Scientist: The target is the Fe/B12 periplasmic-binding domain-containing protein from Rubrobacter taiwanensis.

Target sequence: MGRLEEAEVLISDYEERVVRLREDLPQSPEETGVAVLQVSSEYVANYSGADSFAGAIVDEIGFAPAQNIPDYEISLELIPDIDADHIFVHAAVSEEEDADEVLDTLLSEPLWQRNPAVREDRAYVVGEHWYGFGLVAANAVLDDLEKYLFEERS

Starting binder: SELEEIREKLKKMANDPELRKQLNAFSPKNILRRIKKNADKVSEETTDEAVDLLFEIDKMGLKSQ

Structure prediction before any mutation:
């Protein structure tokens, strides 16, 4: 039972973290929009919805998903129209690709700088664990959310 | 036994990235619930082995390229 008990504690700890983050939100959590974007060599995609790994976590805390863009692949012309207060961007690359180069391509786009959240320095580059699975990756997403959204409020 | 079936499924996931793509944040809880349901029917070693496989798979979800 030692391993079973350890696993139960890890799950409970994650669930308690989510509750604490939800309790720290403003009284109208749906008024805070969070976009989750994936960039690859071939596309930019919207993974803000609750059917996606990180989108489900963001939704469970109580944030609203990004507005004014379709789910999944979007054209670059839509970037200024992304309606969110905060944007989290991660790269999806194969082992032979360079995540920094793929991210630099997006960040160099003139359209990127036209997004209001980007202009307000509320766009954050995060790791591929945002497109992960399981409890360890989920806790790493919470770490990023705390770092960018909660710790700067003190 | 059902725990043996769970263990075999976990072994397949450990060796097949395509099977792991279907996992989400709730998968560890759901799998652990099934392990717990059957823990009284098997040895503690068998239960711990299944949980160890689950932890091994779960760590893979953090890996980025």
């Amino acid at each position: 039972m030692g391993r079973l008990e350890e696993a139960e504690v890890l799950i409970s700890d994650y669930e308690e973290r989510v509750v604490r983050l939800r309790e720290d939100l403003p009284q109208s959590p749906e008024e805070t929009g969070v976009a989750v974007l994936q960039v690859s060599s071939e596309y930019v995609a919207n993974y803000s919805g609750a059917d996606s790994f990180a989108g489900a976590i963001v939704d469970e805390i109580g944030f609203a998903p990004a507005q004014n863009i379709p789910d999944y692949e979007i054209s670059l012309e839509l970037i200024p129209d992304i309606d969110a207060d905060h944007i989290f961007v991660h790269a999806a690359v194969s082992e032979e690709e360079d995540a920094d180069e793929v991210l630099d391509t997006l960040l160099s786009e003139p359209l990127w700088q036209r997004n209001p959240a980007v202009r307000e320095d509320r766009a954050y580059v995060v790791g591929e664990h945002w497109y992960g699975f399981g409890l360890v990756a989920a806790n790493a997403v919470l770490d990023d959310l705390e770092k960018y959204l909660f710790e700067e409020r003190s | 036994s059902e725990l043996e079936e769970i263990r075999e499924k976990l072994k397949k996931m450990a060796n097949d990235p395509e099977l792991r793509k279907q996992l989400n944040a709730f998968s560890p809880k759901n799998i652990l619930r099934r392990i717990k349901k059957n823990a009284d029917k098997v040895s503690e070693e068998t239960t711990d082995e299944a949980v160890d496989l689950l932890f091994e798979i779960d760590k893979m979800g953090l890996k980025s390229q």

Colleague: Every structure and change in binding here is predicted, not measured.

Scientist: The first trial changes binder glutamine 65 to leucine, at the chain's end, with no steady target contact. Harmful or helpful?

Colleague: Harmful, the prediction says. Leu65 reaches target Phe133, but binder Arg20 leaves that ring for target Tyr131. The new hydrophobic contact may come at the expense of a better arrangement.

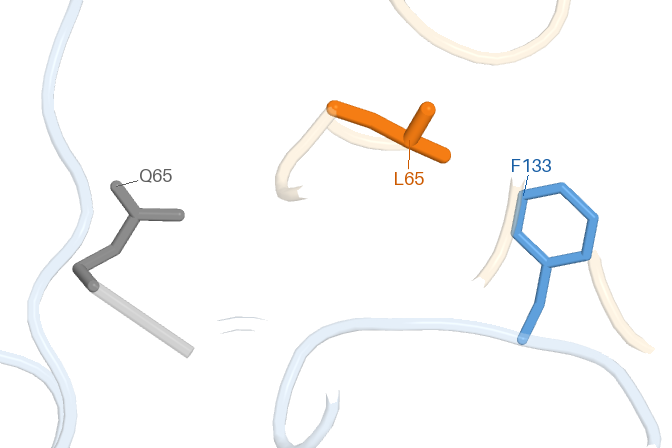
Glutamine 65 to leucine near target Phe133, old binder overlaid on the new pose, with the old side chain gray, the new orange and target residues blue. The close-ups each come from a single predicted structure, whose polar contacts are dashed; the text follows the consensus of the predictions, so the two can differ.

Scientist: Take aspartate 48 to glutamine, valine 51 to threonine and glutamine 65 to asparagine. In helix 4, Asp48 touches target Arg3, and Val51 touches Arg3 and Leu4; Gln65 is free. Your verdict?

Colleague: A large predicted hindrance, with no reliable bound structure. Removing negative charge beside an arginine and putting a hydroxyl against a leucine could both hurt, but neither is isolated.

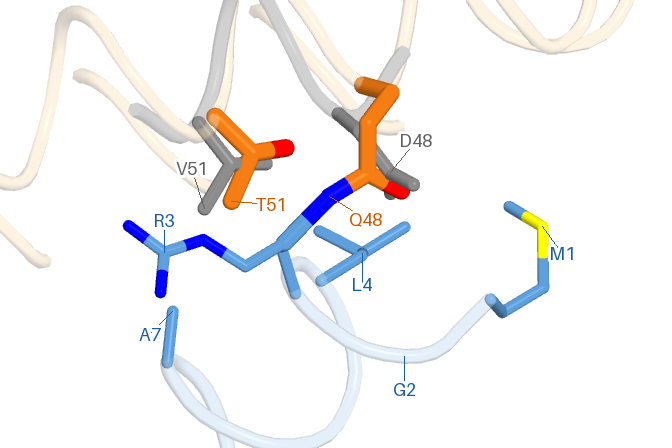
Valine 51 to threonine and aspartate 48 to glutamine, with target Arg3, Leu4 and Ala7.

Scientist: Gly61, in helix 4, only grazes target Gly132, Phe133 and Ala137. With glycine 61 to serine, how would the binder fare?

Colleague: Likely far worse than the baseline, and its placement becomes uncertain. Glycine may suit this close approach to the target's loop.

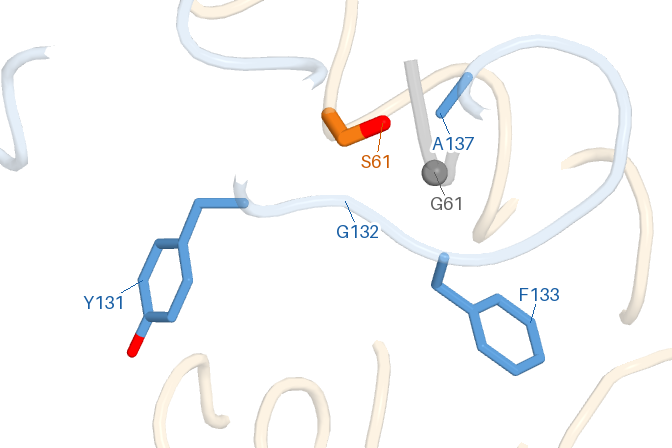
Glycine 61 to serine, with target Gly132, Phe133 and Ala137.

Scientist: What's your estimate for glutamate 44 to aspartate, aspartate 48 to leucine and phenylalanine 55 to leucine? From helix 4, they respectively brush target Gly2, touch Arg3, and rest against Ala7 and Leu10.

Colleague: Binding weakens sharply, by this estimate, and no dependable pose emerges. Losing the charge near Arg3 or the broad ring against the target's helix might explain it.

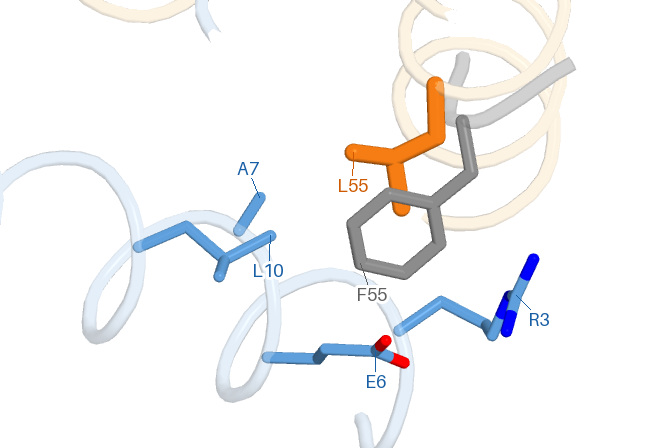
Phenylalanine 55 to leucine, with target Arg3, Glu6, Ala7 and Leu10.

Scientist: Lys36, in helix 3, lies against target Leu4 and forms a salt bridge with Glu8. Is binding lost with lysine 36 to valine?

Colleague: Yes, predicted binding declines steeply, leaving no trustworthy pose. Valine is short and uncharged, so it presumably can't replace lysine's reach or its pairing with the glutamate.

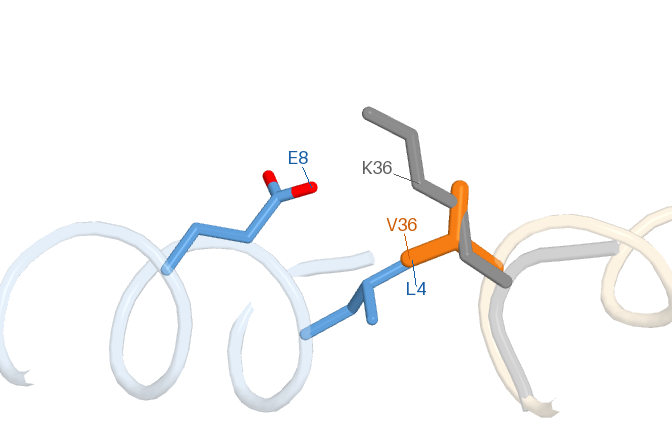
Lysine 36 to valine, overlaid on the earlier pose, with target Leu4 and Glu8.

Scientist: Pro28, early in helix 3, touches target Gly134. Is proline 28 to phenylalanine harmful or helpful?

Colleague: Helpful, according to the prediction. Phe28 meets target Ile11 and Leu135, and binder Asp58 adds contact with Val136. The ring probably covers hydrophobic surface beyond proline's reach. This becomes the baseline.

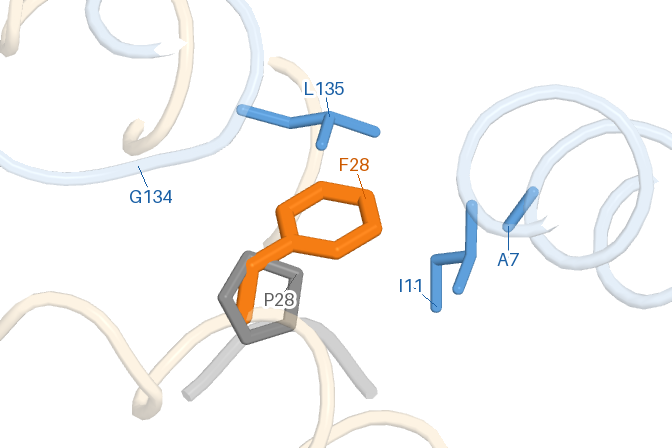
Proline 28 to phenylalanine, with target Ile11, Gly134 and Leu135.

Scientist: Your verdict on arginine 20 to glutamine, lysine 29 to leucine and leucine 62 to tyrosine? Arg20, in helix 2, touches target Phe133. Lys29, in helix 3, touches Ile11 and pairs with Glu15. Leu62, in helix 4, meets His129, Val136 and Ala137.

Colleague: A major hindrance, as computed. The nonpolar contacts of all three survive, and Tyr62 adds target Ala140, but Leu29 can't form the salt bridge. That loss is a plausible cause, though not separable from the other changes.

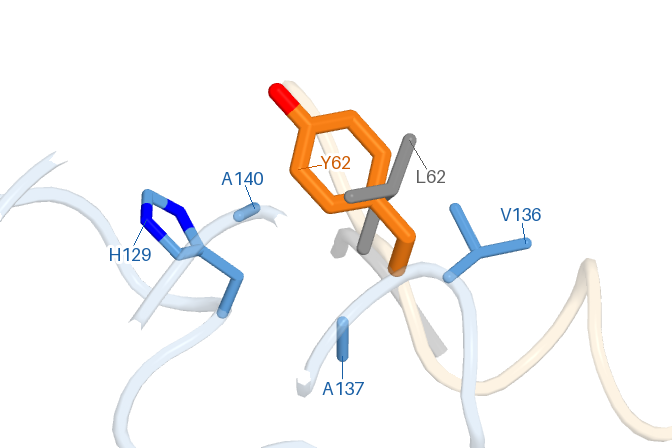
Leucine 62 to tyrosine, with target His129, Val136, Ala137 and Ala140.

Scientist: Suppose phenylalanine 28 to tryptophan, aspartate 58 to glutamate and glycine 61 to valine. Phe28 touches target Ile11 and Leu135, Gly61 skims the loop around Phe133, and Asp58, in helix 4, hydrogen-bonds to the backbone of Leu135 and Val136. How would that fare?

Colleague: Likely worse than the baseline. Trp28 spreads to target Ala7, Phe133 and Gly134, Glu58 keeps the hydrogen bonds, and Val61 presses on Gly132 and Phe133. Binder Arg20 loses Phe133, however, so the added bulk may displace useful contacts.

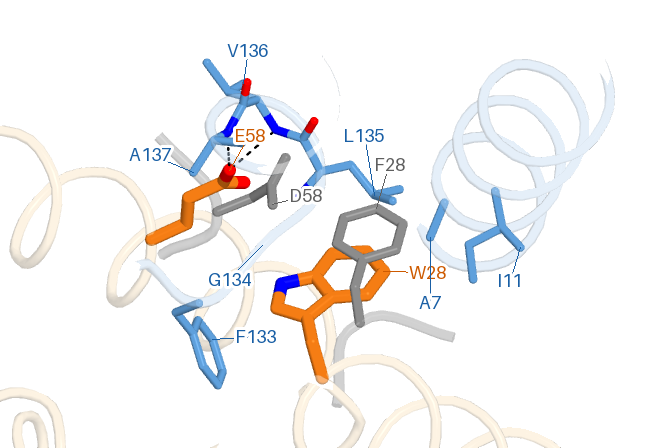
Aspartate 58 to glutamate and phenylalanine 28 to tryptophan, with target Ile11, Phe133, Leu135 and Val136.

Scientist: Does aspartate 58 to methionine, at that same stretch of target backbone, strengthen, weaken or preserve binding?

Colleague: Weakens it greatly, by this estimate, with no convincing pose. Target Leu135 and Val136 begin a helix, where exposed backbone NH groups welcome a carboxylate. Methionine probably can't satisfy them.

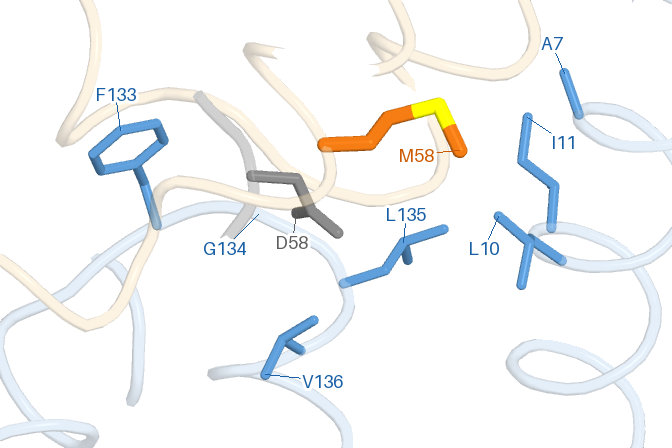
Aspartate 58 to methionine, with target Gly134, Leu135 and Val136.

Scientist: Ser64, in the binder's tail, has no steady target contact in this baseline. Is binding lost with serine 64 to proline?

Colleague: No, a gain is predicted. Pro64 settles against target Glu128, Gly132 and Phe133, although binder Asp58 loses its packing with Val136. Proline may stiffen the tail while supplying a nonpolar surface. It joins Phe28 in the baseline.

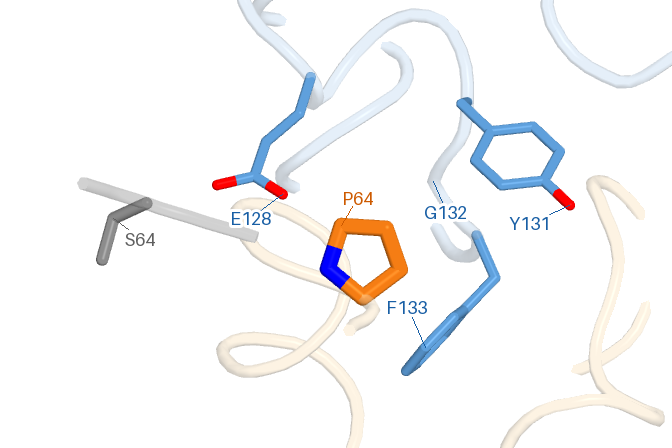
Serine 64 to proline, old binder overlaid on the new pose, with target Glu128, Gly132 and Phe133.

Scientist: Consider lysine 21 to arginine, alanine 25 to proline and leucine 32 to tyrosine. Lys21, in helix 2, has no steady partner. In helix 3, Ala25 touches target Phe53, and Leu32 touches Leu4, Ala7 and Glu8. Harmful or helpful?

Colleague: Helpful, the prediction suggests. Arg21 reaches target Tyr131, Pro25 nestles against Tyr14, Leu135 and Ala138, and Tyr32 adds Ile11. Binder Asn24 takes over Phe53. Fuller coverage of hydrophobic surface may be the reason, though no single mutation can be credited. All three enter the baseline.

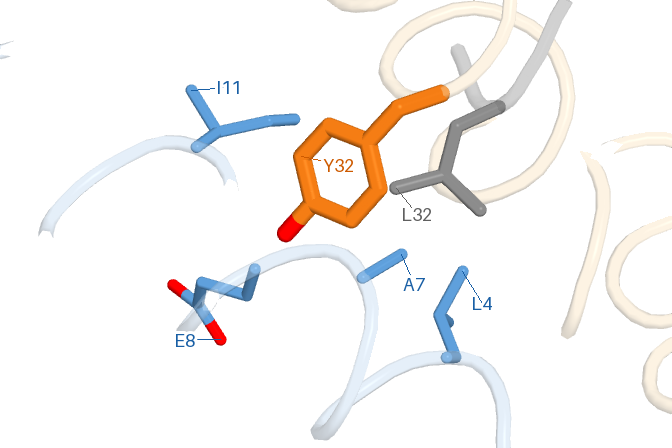
Leucine 32 to tyrosine, with target Leu4, Ala7, Glu8 and Ile11.

Scientist: Your verdict on asparagine 24 to serine, proline 25 to alanine and lysine 63 to histidine? Loop residue Asn24 touches target Phe53, Pro25 has the contacts you just described, and Lys63, in the tail, forms a salt bridge with Glu128.

Colleague: A predicted hindrance. Ser24 lets go of the target, Ala25 keeps only Tyr14, and His63 trades the salt bridge for a hydrogen bond. Each thins the interface, so they may share the cost.

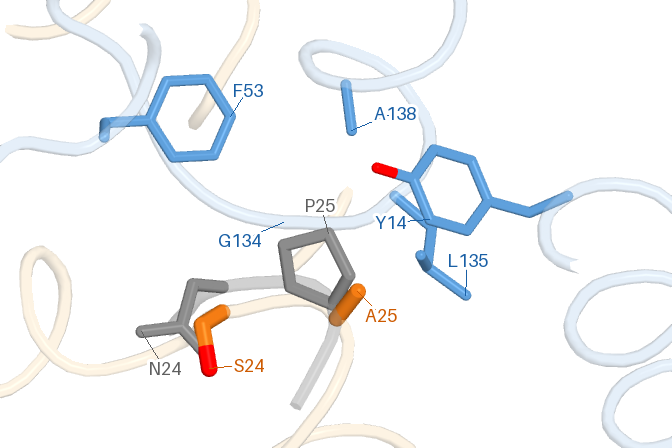
Proline 25 to alanine and asparagine 24 to serine, with target Tyr14, Phe53, Leu135 and Ala138.

Scientist: How would proline 25 to lysine fare alone, at the spot against target Tyr14, Leu135 and Ala138?

Colleague: Likely worse than the baseline. The binder shifts, Lys25 merely brushes the area around target Phe53, and binder Leu23 loses its backbone hydrogen bond with Gly134. This hydrophobic nook seems to prefer a compact ring to a long, charged chain.

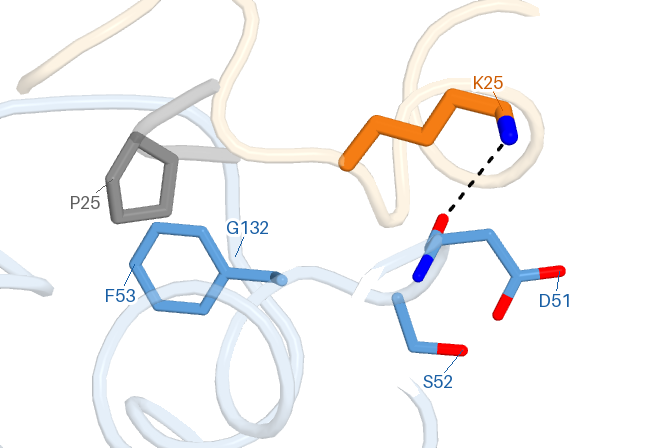
Proline 25 to lysine, old binder overlaid on the new pose, with target Asp51, Ser52 and Phe53.

Scientist: What's your estimate for valine 51 to leucine, phenylalanine 55 to isoleucine and glycine 61 to serine? Val51 touches target Arg3 and Leu4, Phe55 spans Arg3, Glu6, Ala7 and Leu10, and Gly61 skims the loop around Phe133.

Colleague: Much weaker binding, by this estimate. Leu51 keeps its partners and Ser61 hydrogen-bonds to the backbone of target Phe133, but Ile55 retains only Glu6. Losing the ring probably matters, although Ser61 alone is already costly in an earlier baseline.

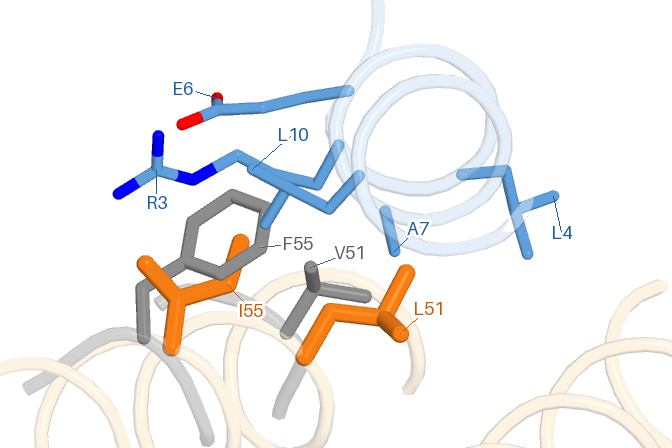
Phenylalanine 55 to isoleucine and valine 51 to leucine, with target Arg3, Leu4, Glu6, Ala7 and Leu10.

Scientist: Is binding lost with phenylalanine 28 to valine, lysine 36 to arginine and proline 64 to isoleucine? Phe28 touches target Ile11 and Leu135, Lys36 meets Leu4 and Glu8, and Pro64 rests against Glu128, Gly132 and Phe133.

Colleague: Yes, predicted binding falls a long way. Val28 keeps only target Ile11, and Ile64 only Glu128. Arg36 preserves the Glu8 salt bridge but leaves Leu4. The charge pair apparently can't make up for so much lost packing.

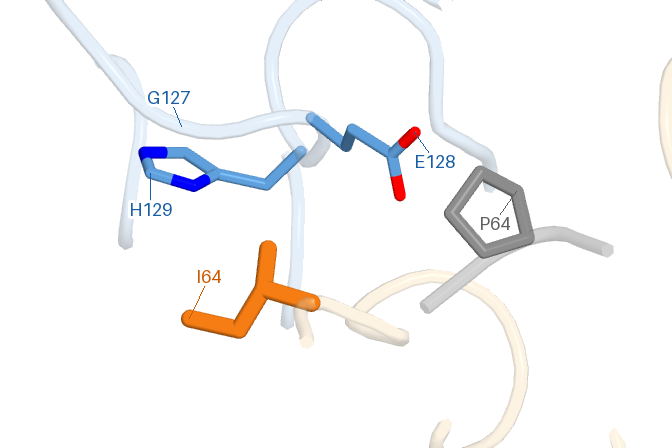
Proline 64 to isoleucine, old binder overlaid on the new pose, with target Gly127, Glu128 and His129.

Scientist: Take arginine 21 to glycine, leucine 23 to alanine and valine 51 to isoleucine. Arg21 touches target Tyr131, and Val51 touches Arg3 and Leu4. Loop residue Leu23 lies against Phe133 and shares a backbone hydrogen bond with Gly134. Harmful or helpful?

Colleague: Very harmful, as modelled. Ile51 adds target Ala7, but Gly21 hardly reaches Tyr131, and Ala23 keeps Phe133 without the hydrogen bond. Trimming those side chains may loosen the hold on the target's loop.

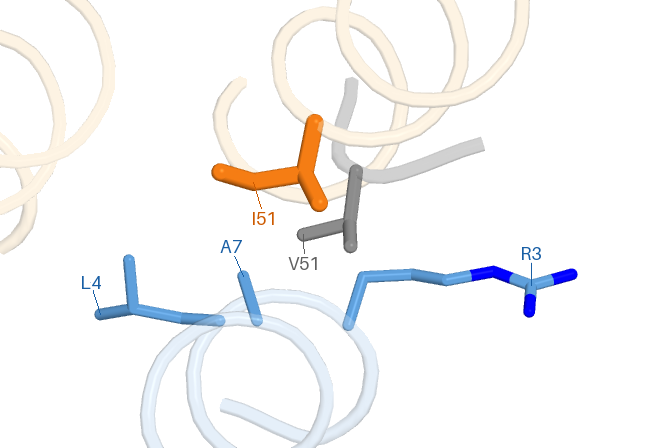
Valine 51 to isoleucine, with target Arg3, Leu4 and Ala7.

Scientist: Met60, in helix 4, touches target Phe133. Is methionine 60 to serine a help, a hindrance or neither?

Colleague: A severe hindrance, by prediction. Ser60 makes no lasting contact, while binder Pro25 loses target Ala138 and Pro64 loses Glu128. Methionine's long nonpolar chain probably helps enclose Phe133, which a small polar group can't do.

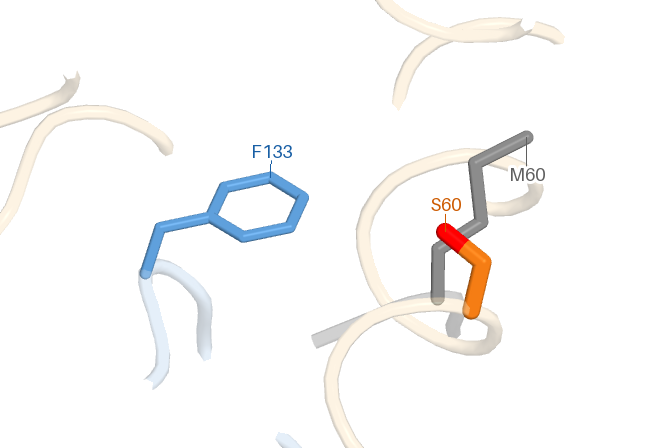
Methionine 60 to serine, with target Phe133.

Scientist: Asp58 still hydrogen-bonds to the backbone of target Leu135 and Val136. How would aspartate 58 to phenylalanine fare?

Colleague: Likely far worse than the baseline, with no credible placement. As with methionine, the side chain lacks a good hydrogen-bond acceptor. Despite the hydrophobic target side chains nearby, their backbone seems to decide what fits.

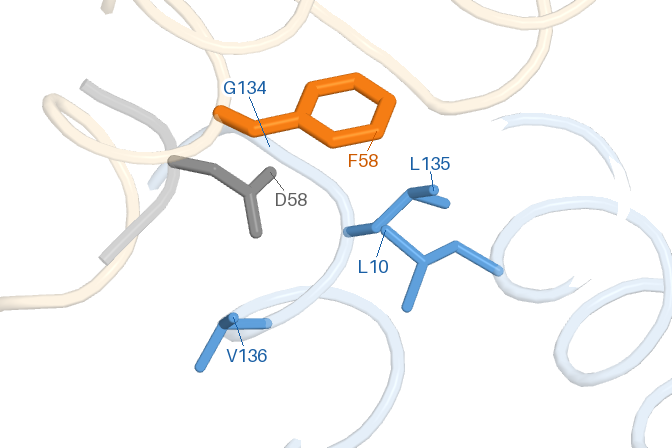
Aspartate 58 to phenylalanine, with target Leu10, Gly134, Leu135 and Val136.

Scientist: And your estimate for leucine 23 to histidine, where leucine lies against target Phe133 and Gly134?

Colleague: Binding weakens greatly, by this estimate. His23 hydrogen-bonds to target Tyr47 and Tyr131 instead, giving up the Gly134 backbone bond. Binder Arg20, Asn24 and Pro25 lose contacts too. The polar ring may pull the loop out of position.

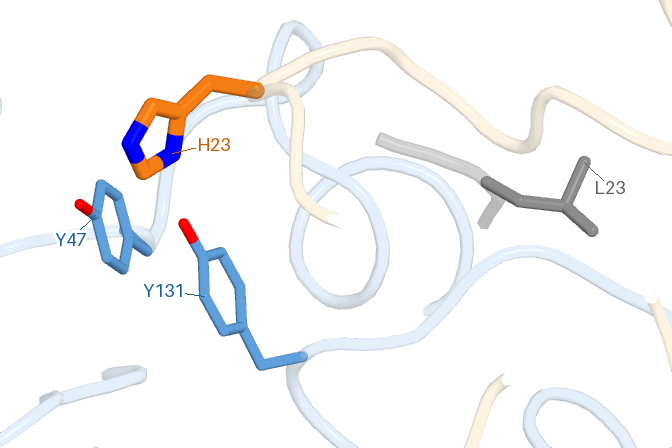
Leucine 23 to histidine, old binder overlaid on the new pose, with target Tyr47 and Tyr131.

Scientist: Which design comes out best overall?

Colleague: The baseline carrying Arg21, Pro25, Phe28, Tyr32 and Pro64. It is predicted to bind far better than the start, with a confidently modelled interface.

Final sequence: SELEEIREKLKKMANDPELRRQLNPFSFKNIYRRIKKNADKVSEETTDEAVDLLFEIDKMGLKPQ

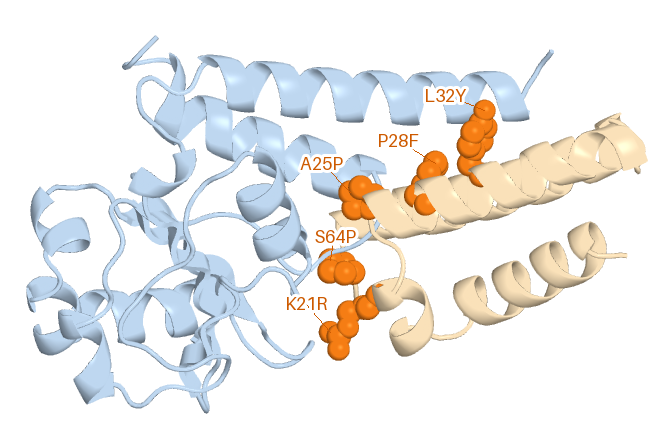
The whole final complex, target pale blue and binder pale orange, with side chains that differ from the start as orange spheres.

Scientist: So what does this target want from a binder?

Colleague: Along the target's first helix, the predictions favor aromatic rings at binder positions 28, 32 and 55, covering the surface from Leu4 to Ile11, with compact Pro25 by Tyr14. Complementary charges flank them: binder Lys36 with target Glu8, Lys29 with Glu15, and Asp48 and Asp52 by Arg3. Of these positions, only 25, 28 and 36 are changed singly.

At the target's loop, they favor surrounding Phe133 with binder Leu23, Met60 and Pro64, keeping glycine at 61, and offering Asp58's carboxylate to the backbone of target Leu135 and Val136.

They disfavor hydrophobic replacements for Asp58 or Lys36, polar ones for Leu23 or Met60, and new contacts that displace the existing hold on Phe133.